# Substitutions in a minibinder against a Lachnospiraceae protein

The target was a large polyvalent protein-associated domain-containing protein from Lachnospiraceae.

Target sequence: METTVFLEALEKIMSERYSSRLYHIGGYQEAAVCIQSSSNGWIVYNGERGNRYNEVKCDTILKACLEFIRKMTHRVEDISAMEKELLLLVTKVA

Starting binder sequence: SEELDEKIDELIDKLREFAREKYGLDDEEVLFASLQQAVNAYIKVQREFGDDLEDAVFEVFKEILEEGPPKTAEELEERLKEKARKEQ

Backbone model:
């Protein structure tokens, strides 16, 4: 699965639901949930005071996106909806 | 179409429930990959077979969970068509 497809899908999902101040794709943002590449794959974390908190290291972009979604909310309905939209976007539903 | 999207949403919910209840599947990455393959096959074949695919989709999804997916998406699509013909 192509990394660009996943990151574009994740951006669409997040922008539909959250202020851009709450998430960042591609690096550090203060007071946001962040996802970025690393030497061993991907990291997902909360950015605060220039530091990374609750960091999860993921060896695939799919796992990283799933972790990212779960950091944005604990509500089961929201997680389910976002995972379904991710699935649809990356399978290119006609 | 919104009707197809609604059917896909409902199908995903049913397949997730099936995987959890029958297999105790709690590996989210494996579940996502399995769903993606089944749903992709459904979408591509649905245009040919119309609305009578749900039982066939469950059968191919079950095979994916038990035996793993076939090597190609085209093989999975053909399995789905074959199962759909038996149901009609």
């Amino acid at each position: 699965m192509e990394t660009t497809v996943f990151l574009e899908a994740l951006e669409k999902i997040m922008s539909e639901r959250y202020s851009s101040r709450l998430y960042h794709i591609g690096g550090y943002q203060e007071a946001a949930v962040c996802i970025q590449s690393s030497s061993n794959g991907w990291i997902v974390y909360n950015g605060e005071r220039g530091n990374r908190y609750n960091e999860v290291k993921c060896d695939t972009i799919l796992k990283a996106c799933l972790e990212f979604i779960r950091k944005m909310t604990h509500r089961v309905e929201d997680i389910s909806a976002m995972e379904k939209e991710l699935l649809l976007l990356v399978t290119k539903v006609a | 179409s919104e009707e197809l999207d609604e059917k896909i949403d409902e199908l995903i919910d049913k397949l997730r429930e099936f995987a959890r209840e029958k297999y105790g599947l709690d590996d989210e990455e494996v579940l996502f990959a399995s769903l993606q393959q089944a749903v992709n096959a459904y979408i591509k074949v649905q245009r040919e077979f119309g609305d009578d695919l749900e039982d066939a989709v469950f059968e191919v999804f079950k095979e994916i969970l038990e035996e793993g997916p076939p090597k190609t998406a085209e093989e999975l699509e053909e399995r789905l068509k074959e199962k759909a013909r038996k149901e009609q």

All structures and effects described here were predicted by computation, and none was measured experimentally.

## Ala33→Tyr + Asn40→Gln

Ala33→Tyr + Asn40→Gln, both in the binder's second helix, was expected to enhance affinity greatly. Ala33 had made no steady contact, whereas tyrosine reached far enough to lie against target Leu62 and hydrogen-bond to target Glu2. Gln40, like the asparagine, only grazed target Thr91. The contacts pointed to the tyrosine, but neither substitution was tested alone. Both were retained in the best design so far.

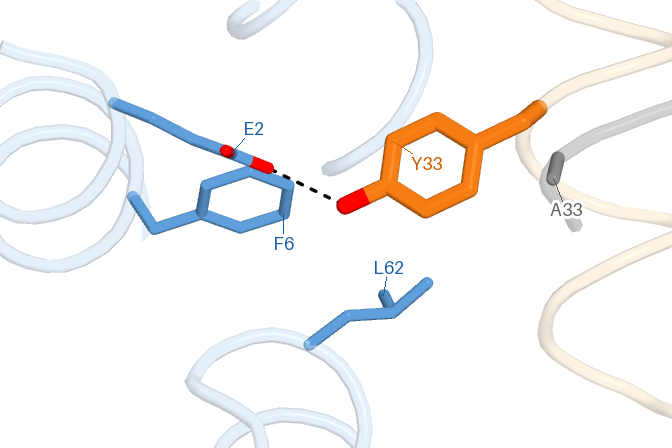
Ala33→Tyr with the old side chain in gray, the new one in orange, and target Glu2, Phe6 and Leu62 in blue. The close-ups each come from a single predicted structure, whose polar contacts are dashed; the discussion ignores those that don't recur across predictions.

## Glu29→Asn

Glu29→Asn was expected to reduce affinity sharply. In the second helix, Glu29 had hydrogen-bonded to target Thr60, rested against target Leu62 and formed a salt bridge with target Lys63. The shorter, neutral asparagine touched only Lys63, suggesting that it lacked the necessary reach. Glutamate was kept.

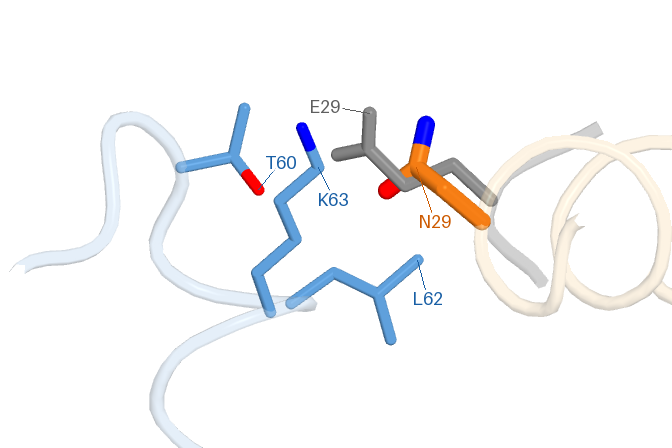
Glu29→Asn beside target Thr60, Leu62 and Lys63.

## Leu35→Asp

With Leu35→Asp, a large reduction in affinity was expected. Leu35, in the second helix, had packed against target Leu87, and the variant could not be placed reliably on the target. Burying a carboxylate against a hydrocarbon side chain was probably costly, and leucine stayed.

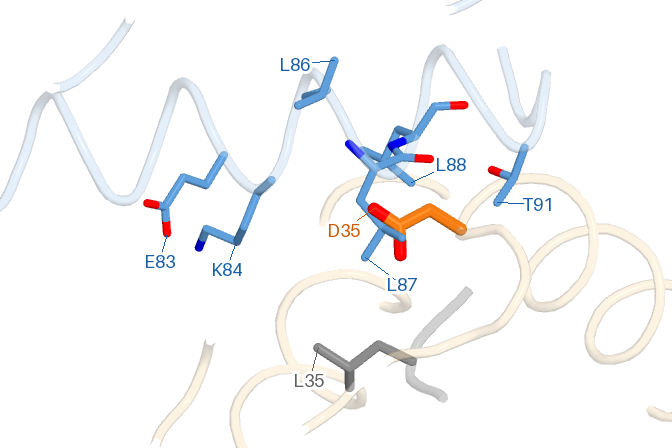
Leu35→Asp overlaid on the earlier pose, near target Leu86, Leu87 and Leu88.

## Glu29→Lys

Glu29→Lys was also expected to reduce affinity greatly, and was discarded. No dependable binding arrangement emerged. The substitution put a positive charge where glutamate had paired with target Lys63, so repulsion was a plausible cause.

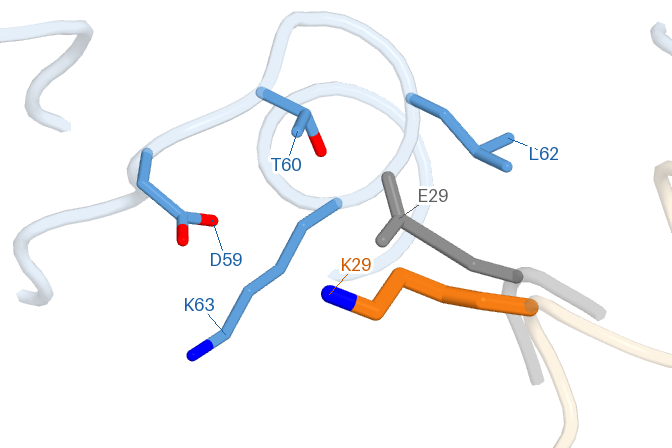
Glu29→Lys near target Asp59, Thr60, Leu62 and Lys63.

## Ile8→Tyr + Phe32→Ile

The pair Ile8→Tyr + Phe32→Ile was expected to reduce affinity severely. Ile8, in the first helix, had only brushed target Leu88, but Phe32, in the second, had nestled among target Phe6, Leu62, Leu86 and Leu87. Isoleucine may have underfilled that hydrophobic patch, although the variant's position was uncertain and the two effects could not be separated. Neither substitution was kept.

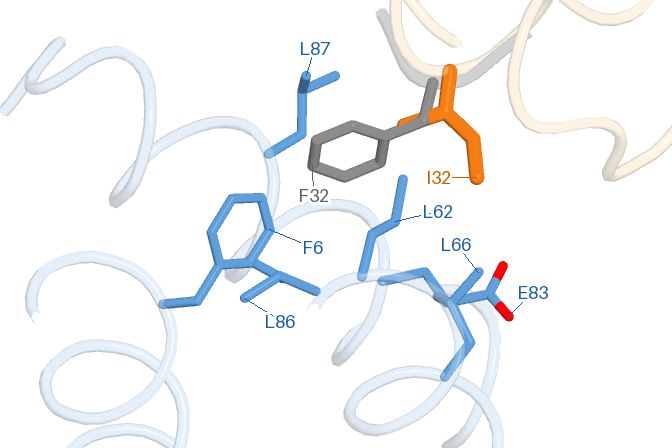
Phe32→Ile overlaid on the earlier pose, among target Phe6, Leu62, Leu86 and Leu87.

## Phe32→Tyr

Phe32→Tyr was expected to reduce affinity substantially. The ring still met target Phe6, Leu62 and Leu87 but lost Leu86, while the salt bridges from binder Glu28 and Glu29 to target Arg70 and Lys63 disappeared. The added hydroxyl probably fitted poorly in this nonpolar site and disturbed its neighbors. Phenylalanine remained.

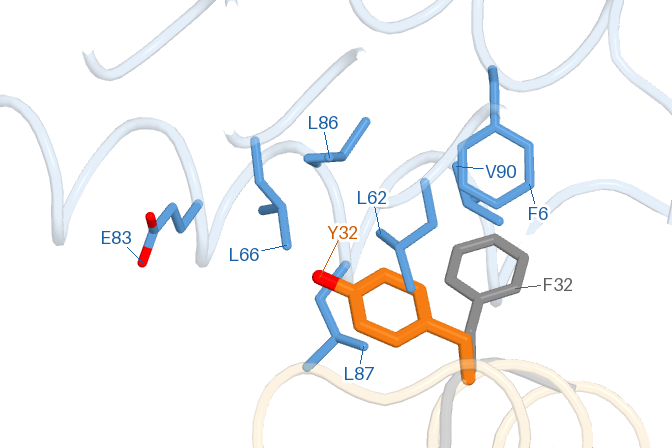
Phe32→Tyr among target Phe6, Leu62, Leu86 and Leu87, with the old binder overlaid on the new pose.

## Ile12→Met

For Ile12→Met, in the first helix, the expectation was greatly reduced affinity. Methionine touched the same target residues as isoleucine: Lys84, Leu87 and Leu88. Elsewhere, binder Asp9 no longer packed against target Lys84, nor binder Gln36 against target Leu87. These small shifts did not readily explain so large an effect. Isoleucine was kept.

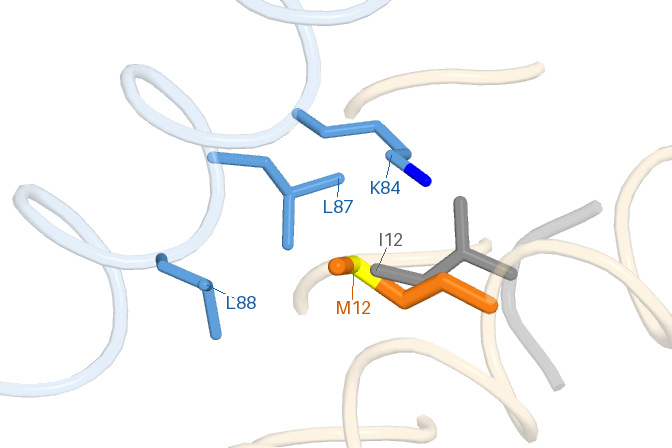
Ile12→Met against target Lys84, Leu87 and Leu88.

## Ile12→Arg + Asp13→Gln

Ile12→Arg + Asp13→Gln was expected to reduce affinity strongly, and was dropped. The model found no reliable placement. Arginine brought positive charge to a hydrophobic contact beside target Lys84, while glutamine removed the charge with which Asp13 had paired with that lysine. Either could have contributed.

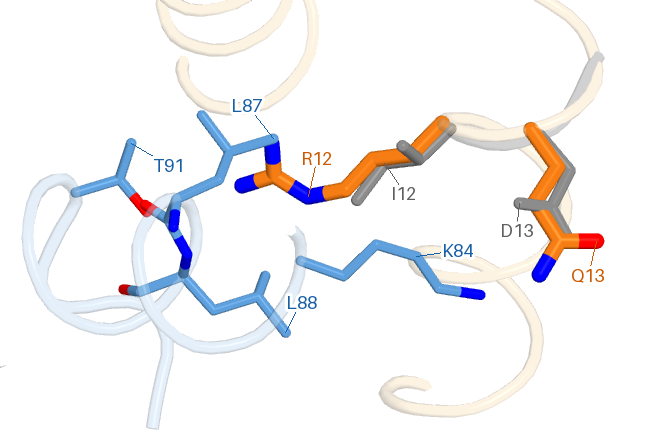
Ile12→Arg + Asp13→Gln overlaid on the earlier pose, near target Lys84, Leu87 and Leu88.

## Asp13→Glu + Leu35→Glu

A steep reduction in affinity was expected from Asp13→Glu + Leu35→Glu, which was not retained. The arrangement of the complex became uncertain. Glu13 preserved the negative charge that had faced target Lys84, but Glu35 put an acid where leucine had met target Leu87. The earlier aspartate result made position 35 the likelier cause.

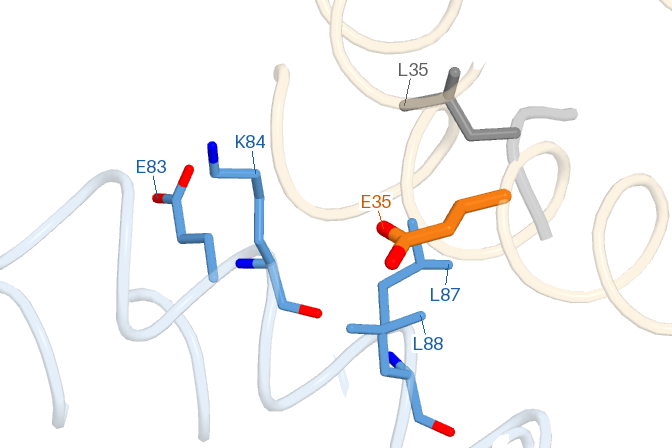
Leu35→Glu overlaid on the earlier pose, near target Glu83, Lys84 and Leu87.

## Glu29→Gln

Glu29→Gln was expected to leave affinity essentially unchanged. Glutamine gave up the salt bridge to target Lys63 but kept the hydrogen bond to target Thr60 and the contact with target Leu62. Set beside asparagine, this suggested that length and hydrogen bonding mattered more than negative charge. The best design so far kept glutamate.

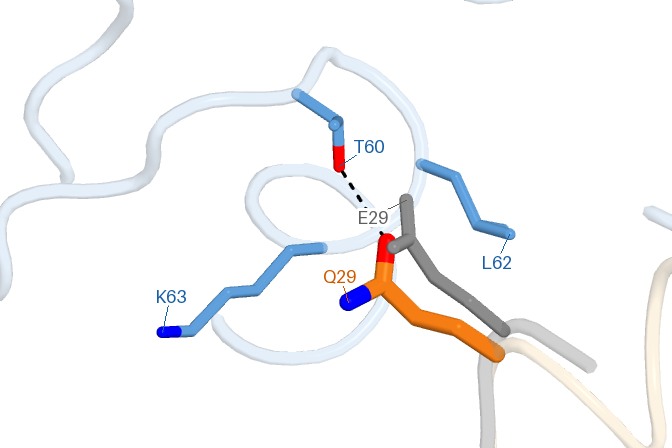
Glu29→Gln beside target Thr60, Leu62 and Lys63.

## Asp9→Tyr + Glu29→Trp

Together, Asp9→Tyr + Glu29→Trp were expected to reduce affinity. In the first helix, Tyr9 traded a salt bridge with target Lys84 for packing across target Lys84, Glu85 and Leu88. Trp29 lay against target Leu62, Lys63 and Leu66 but lost the polar links to Thr60 and Lys63. This variant alone could not show which trade was costly, and it was set aside.

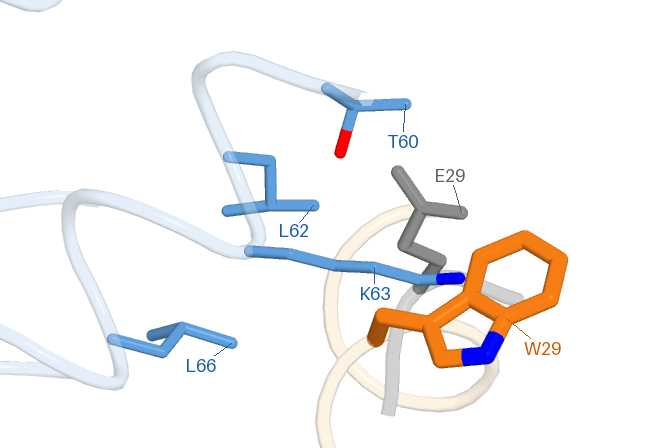
Glu29→Trp near target Thr60, Leu62, Lys63 and Leu66.

## Arg16→Phe + Phe32→Tyr

Arg16→Phe + Phe32→Tyr was expected to reduce affinity greatly. The variant had no well-defined position on the target. Phenylalanine could not replace the salt bridge from Arg16, in the first helix, to target Glu83. However, Tyr32 had been very unfavorable alone, so the cost at position 16 remained unknown. Both were discarded.

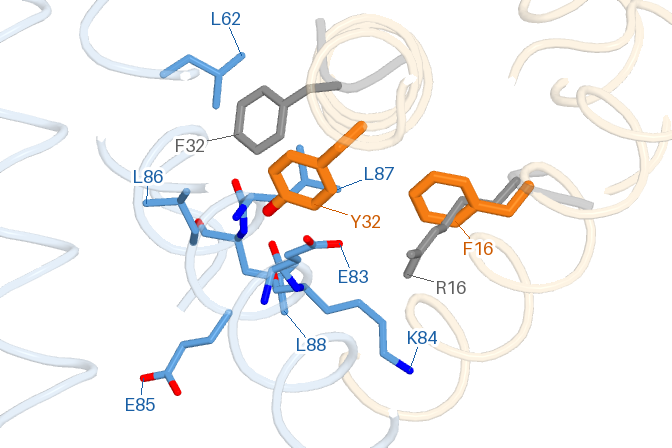
Arg16→Phe + Phe32→Tyr overlaid on the earlier pose, near target Leu62, Glu83, Leu86 and Leu87.

## Asp13→Gln

On its own, Asp13→Gln was expected to reduce affinity. The salt bridge to target Lys84 gave way to no steady contact, and those from binder Asp9 to target Lys84 and binder Glu28 to target Arg70 also vanished. Negative charge therefore seemed useful here, and aspartate stayed. The milder loss implied that Arg12 had added to the damage in the earlier pair.

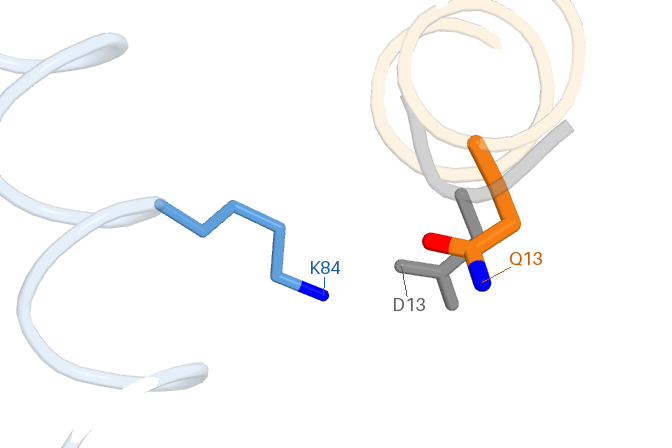
Asp13→Gln beside target Lys84.

## Ile8→Phe + Arg16→Gly

Ile8→Phe + Arg16→Gly was expected to reduce affinity sharply, and was not adopted. No trustworthy model of the complex resulted. Phenylalanine added bulk at a glancing contact with target Leu88, while glycine removed the salt bridge to target Glu83 and may have loosened the first helix. Their shares could not be distinguished.

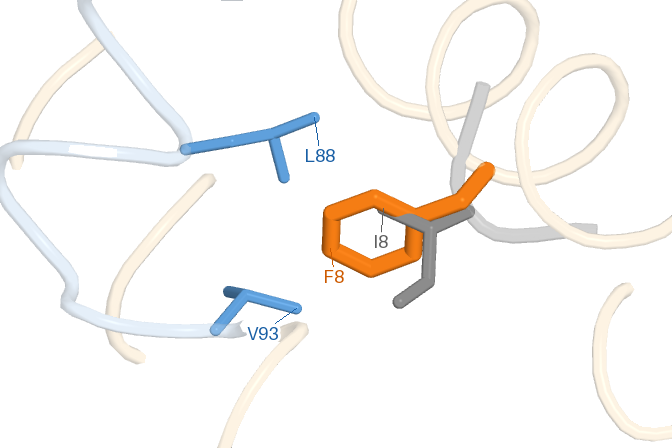
Ile8→Phe overlaid on the earlier pose, near target Leu88 and Val93.

## Arg16→Phe + Glu29→Gly

With Arg16→Phe + Glu29→Gly, affinity was expected to be much reduced. The pair removed side chains that had bonded to target Glu83, Thr60 and Lys63, and the binder's placement became unreliable. Losing polar anchors on both helices was a plausible explanation. Neither substitution went forward.

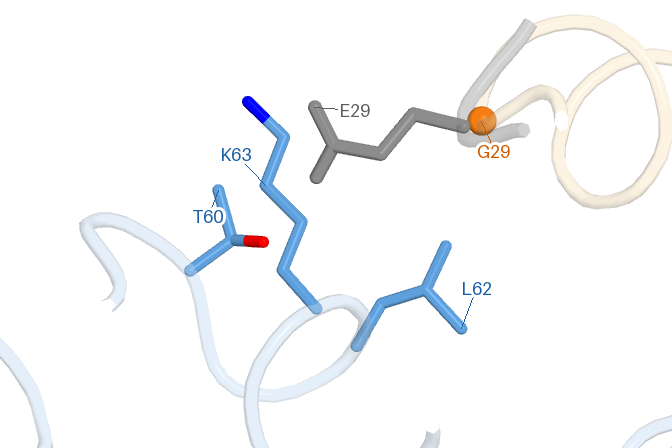
Glu29→Gly near target Thr60, Leu62 and Lys63.

## Asp9→Tyr

By itself, Asp9→Tyr was expected to enhance affinity greatly. Aspartate had touched only target Lys84, whereas the ring spread across target Lys84, Glu85 and Leu88. Binder Asp5 also gained contact with Leu88, and binder Asp13 packed against Lys84 while keeping its salt bridge. Broader packing apparently outweighed the ion pair lost at position 9, and Trp29 emerged as the liability in the earlier combination. Tyr9 joined the best design so far.

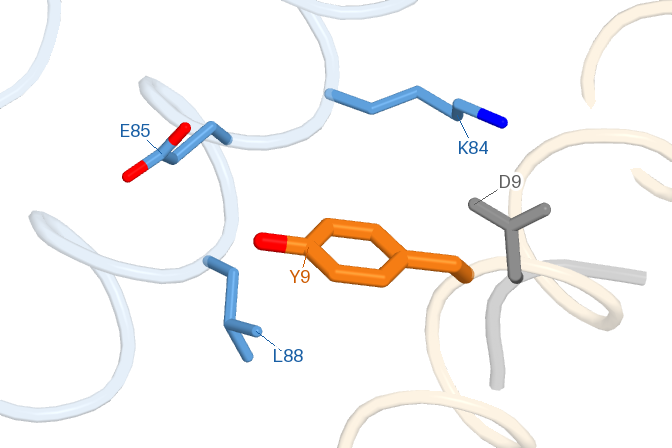
Asp9→Tyr against target Lys84, Glu85 and Leu88.

## Glu28→Ser + Gln36→Leu

Glu28→Ser + Gln36→Leu, both in the second helix, was expected to reduce affinity substantially. Serine lost glutamate's salt bridge to target Arg70 and its contact with target Leu66. Leu36 kept glutamine's contacts with target Leu87 and Thr91 and added Val90, but binder Tyr33 lost its hydrogen bond to target Glu2. The extra packing apparently could not offset these losses, and the pair was dropped.

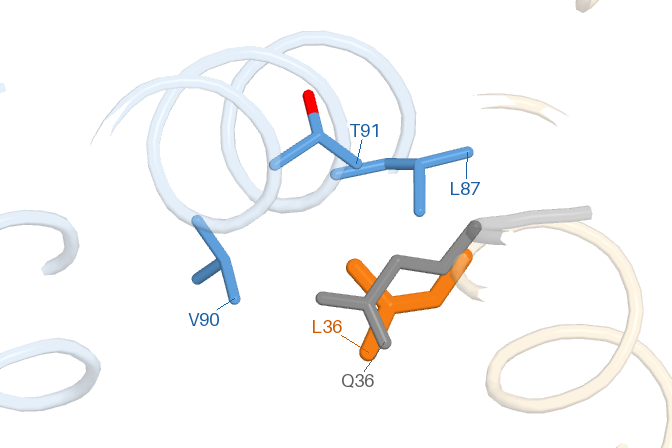
Gln36→Leu beside target Leu87, Val90 and Thr91.

## Gln36→Leu + Val39→Leu

Gln36→Leu + Val39→Leu was expected to have little effect on affinity. Leu36 kept target Leu87 and exchanged Thr91 for Met1, Phe6 and Val90. Farther along the helix, Leu39 settled against Thr91, which valine had only skimmed. Losses elsewhere, including binder Arg16's hydrogen bond to target Ser80, may have balanced these gains. The tolerance of Leu36 here suggested, without proving, that Ser28 had caused the preceding decline. Neither leucine was adopted.

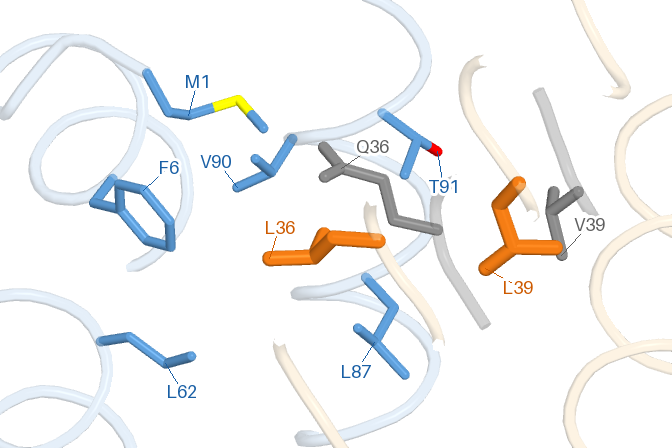
Gln36→Leu + Val39→Leu near target Met1, Phe6, Leu87, Val90 and Thr91.

## The final design

The best design overall carried Asp9→Tyr + Ala33→Tyr + Asn40→Gln. Its interface was modelled with confidence, and it was expected to have much greater affinity than the starting binder.

Final binder sequence: SEELDEKIYELIDKLREFAREKYGLDDEEVLFYSLQQAVQAYIKVQREFGDDLEDAVFEVFKEILEEGPPKTAEELEERLKEKARKEQ

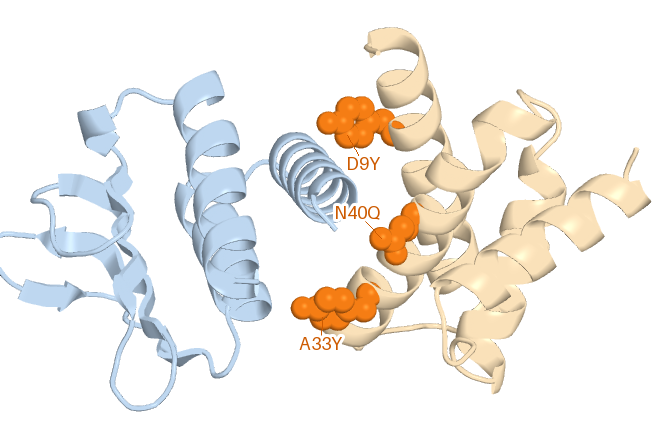
The final complex, with the target in pale blue, the binder in pale orange and the substituted side chains as orange spheres.

## What the predictions favored

The predictions favored a closely fitted hydrophobic center: binder Phe32 among target Phe6, Leu62, Leu86 and Leu87, with binder Ile12 and Leu35 also against Leu87. Charged residues at positions 12 and 35 fared poorly, as did even the modest changes Phe32→Tyr and Ile12→Met.

Around that center, they favored an acid at binder position 13 for target Lys84, and glutamate or glutamine at position 29 to reach target Thr60 and Leu62. Shorter, positive or bulky residues at 29 were disfavored. Binder Arg16 and Glu28, paired with target Glu83 and Arg70, appeared worth preserving, as did Ile8, although none was changed alone.

The predicted gains came at the margins, from Tyr9 over target Lys84, Glu85 and Leu88, and from Tyr33, introduced with Gln40, reaching target Glu2 and Leu62. Added bulk was no general remedy, since leucines at 36 and 39 together brought no predicted benefit.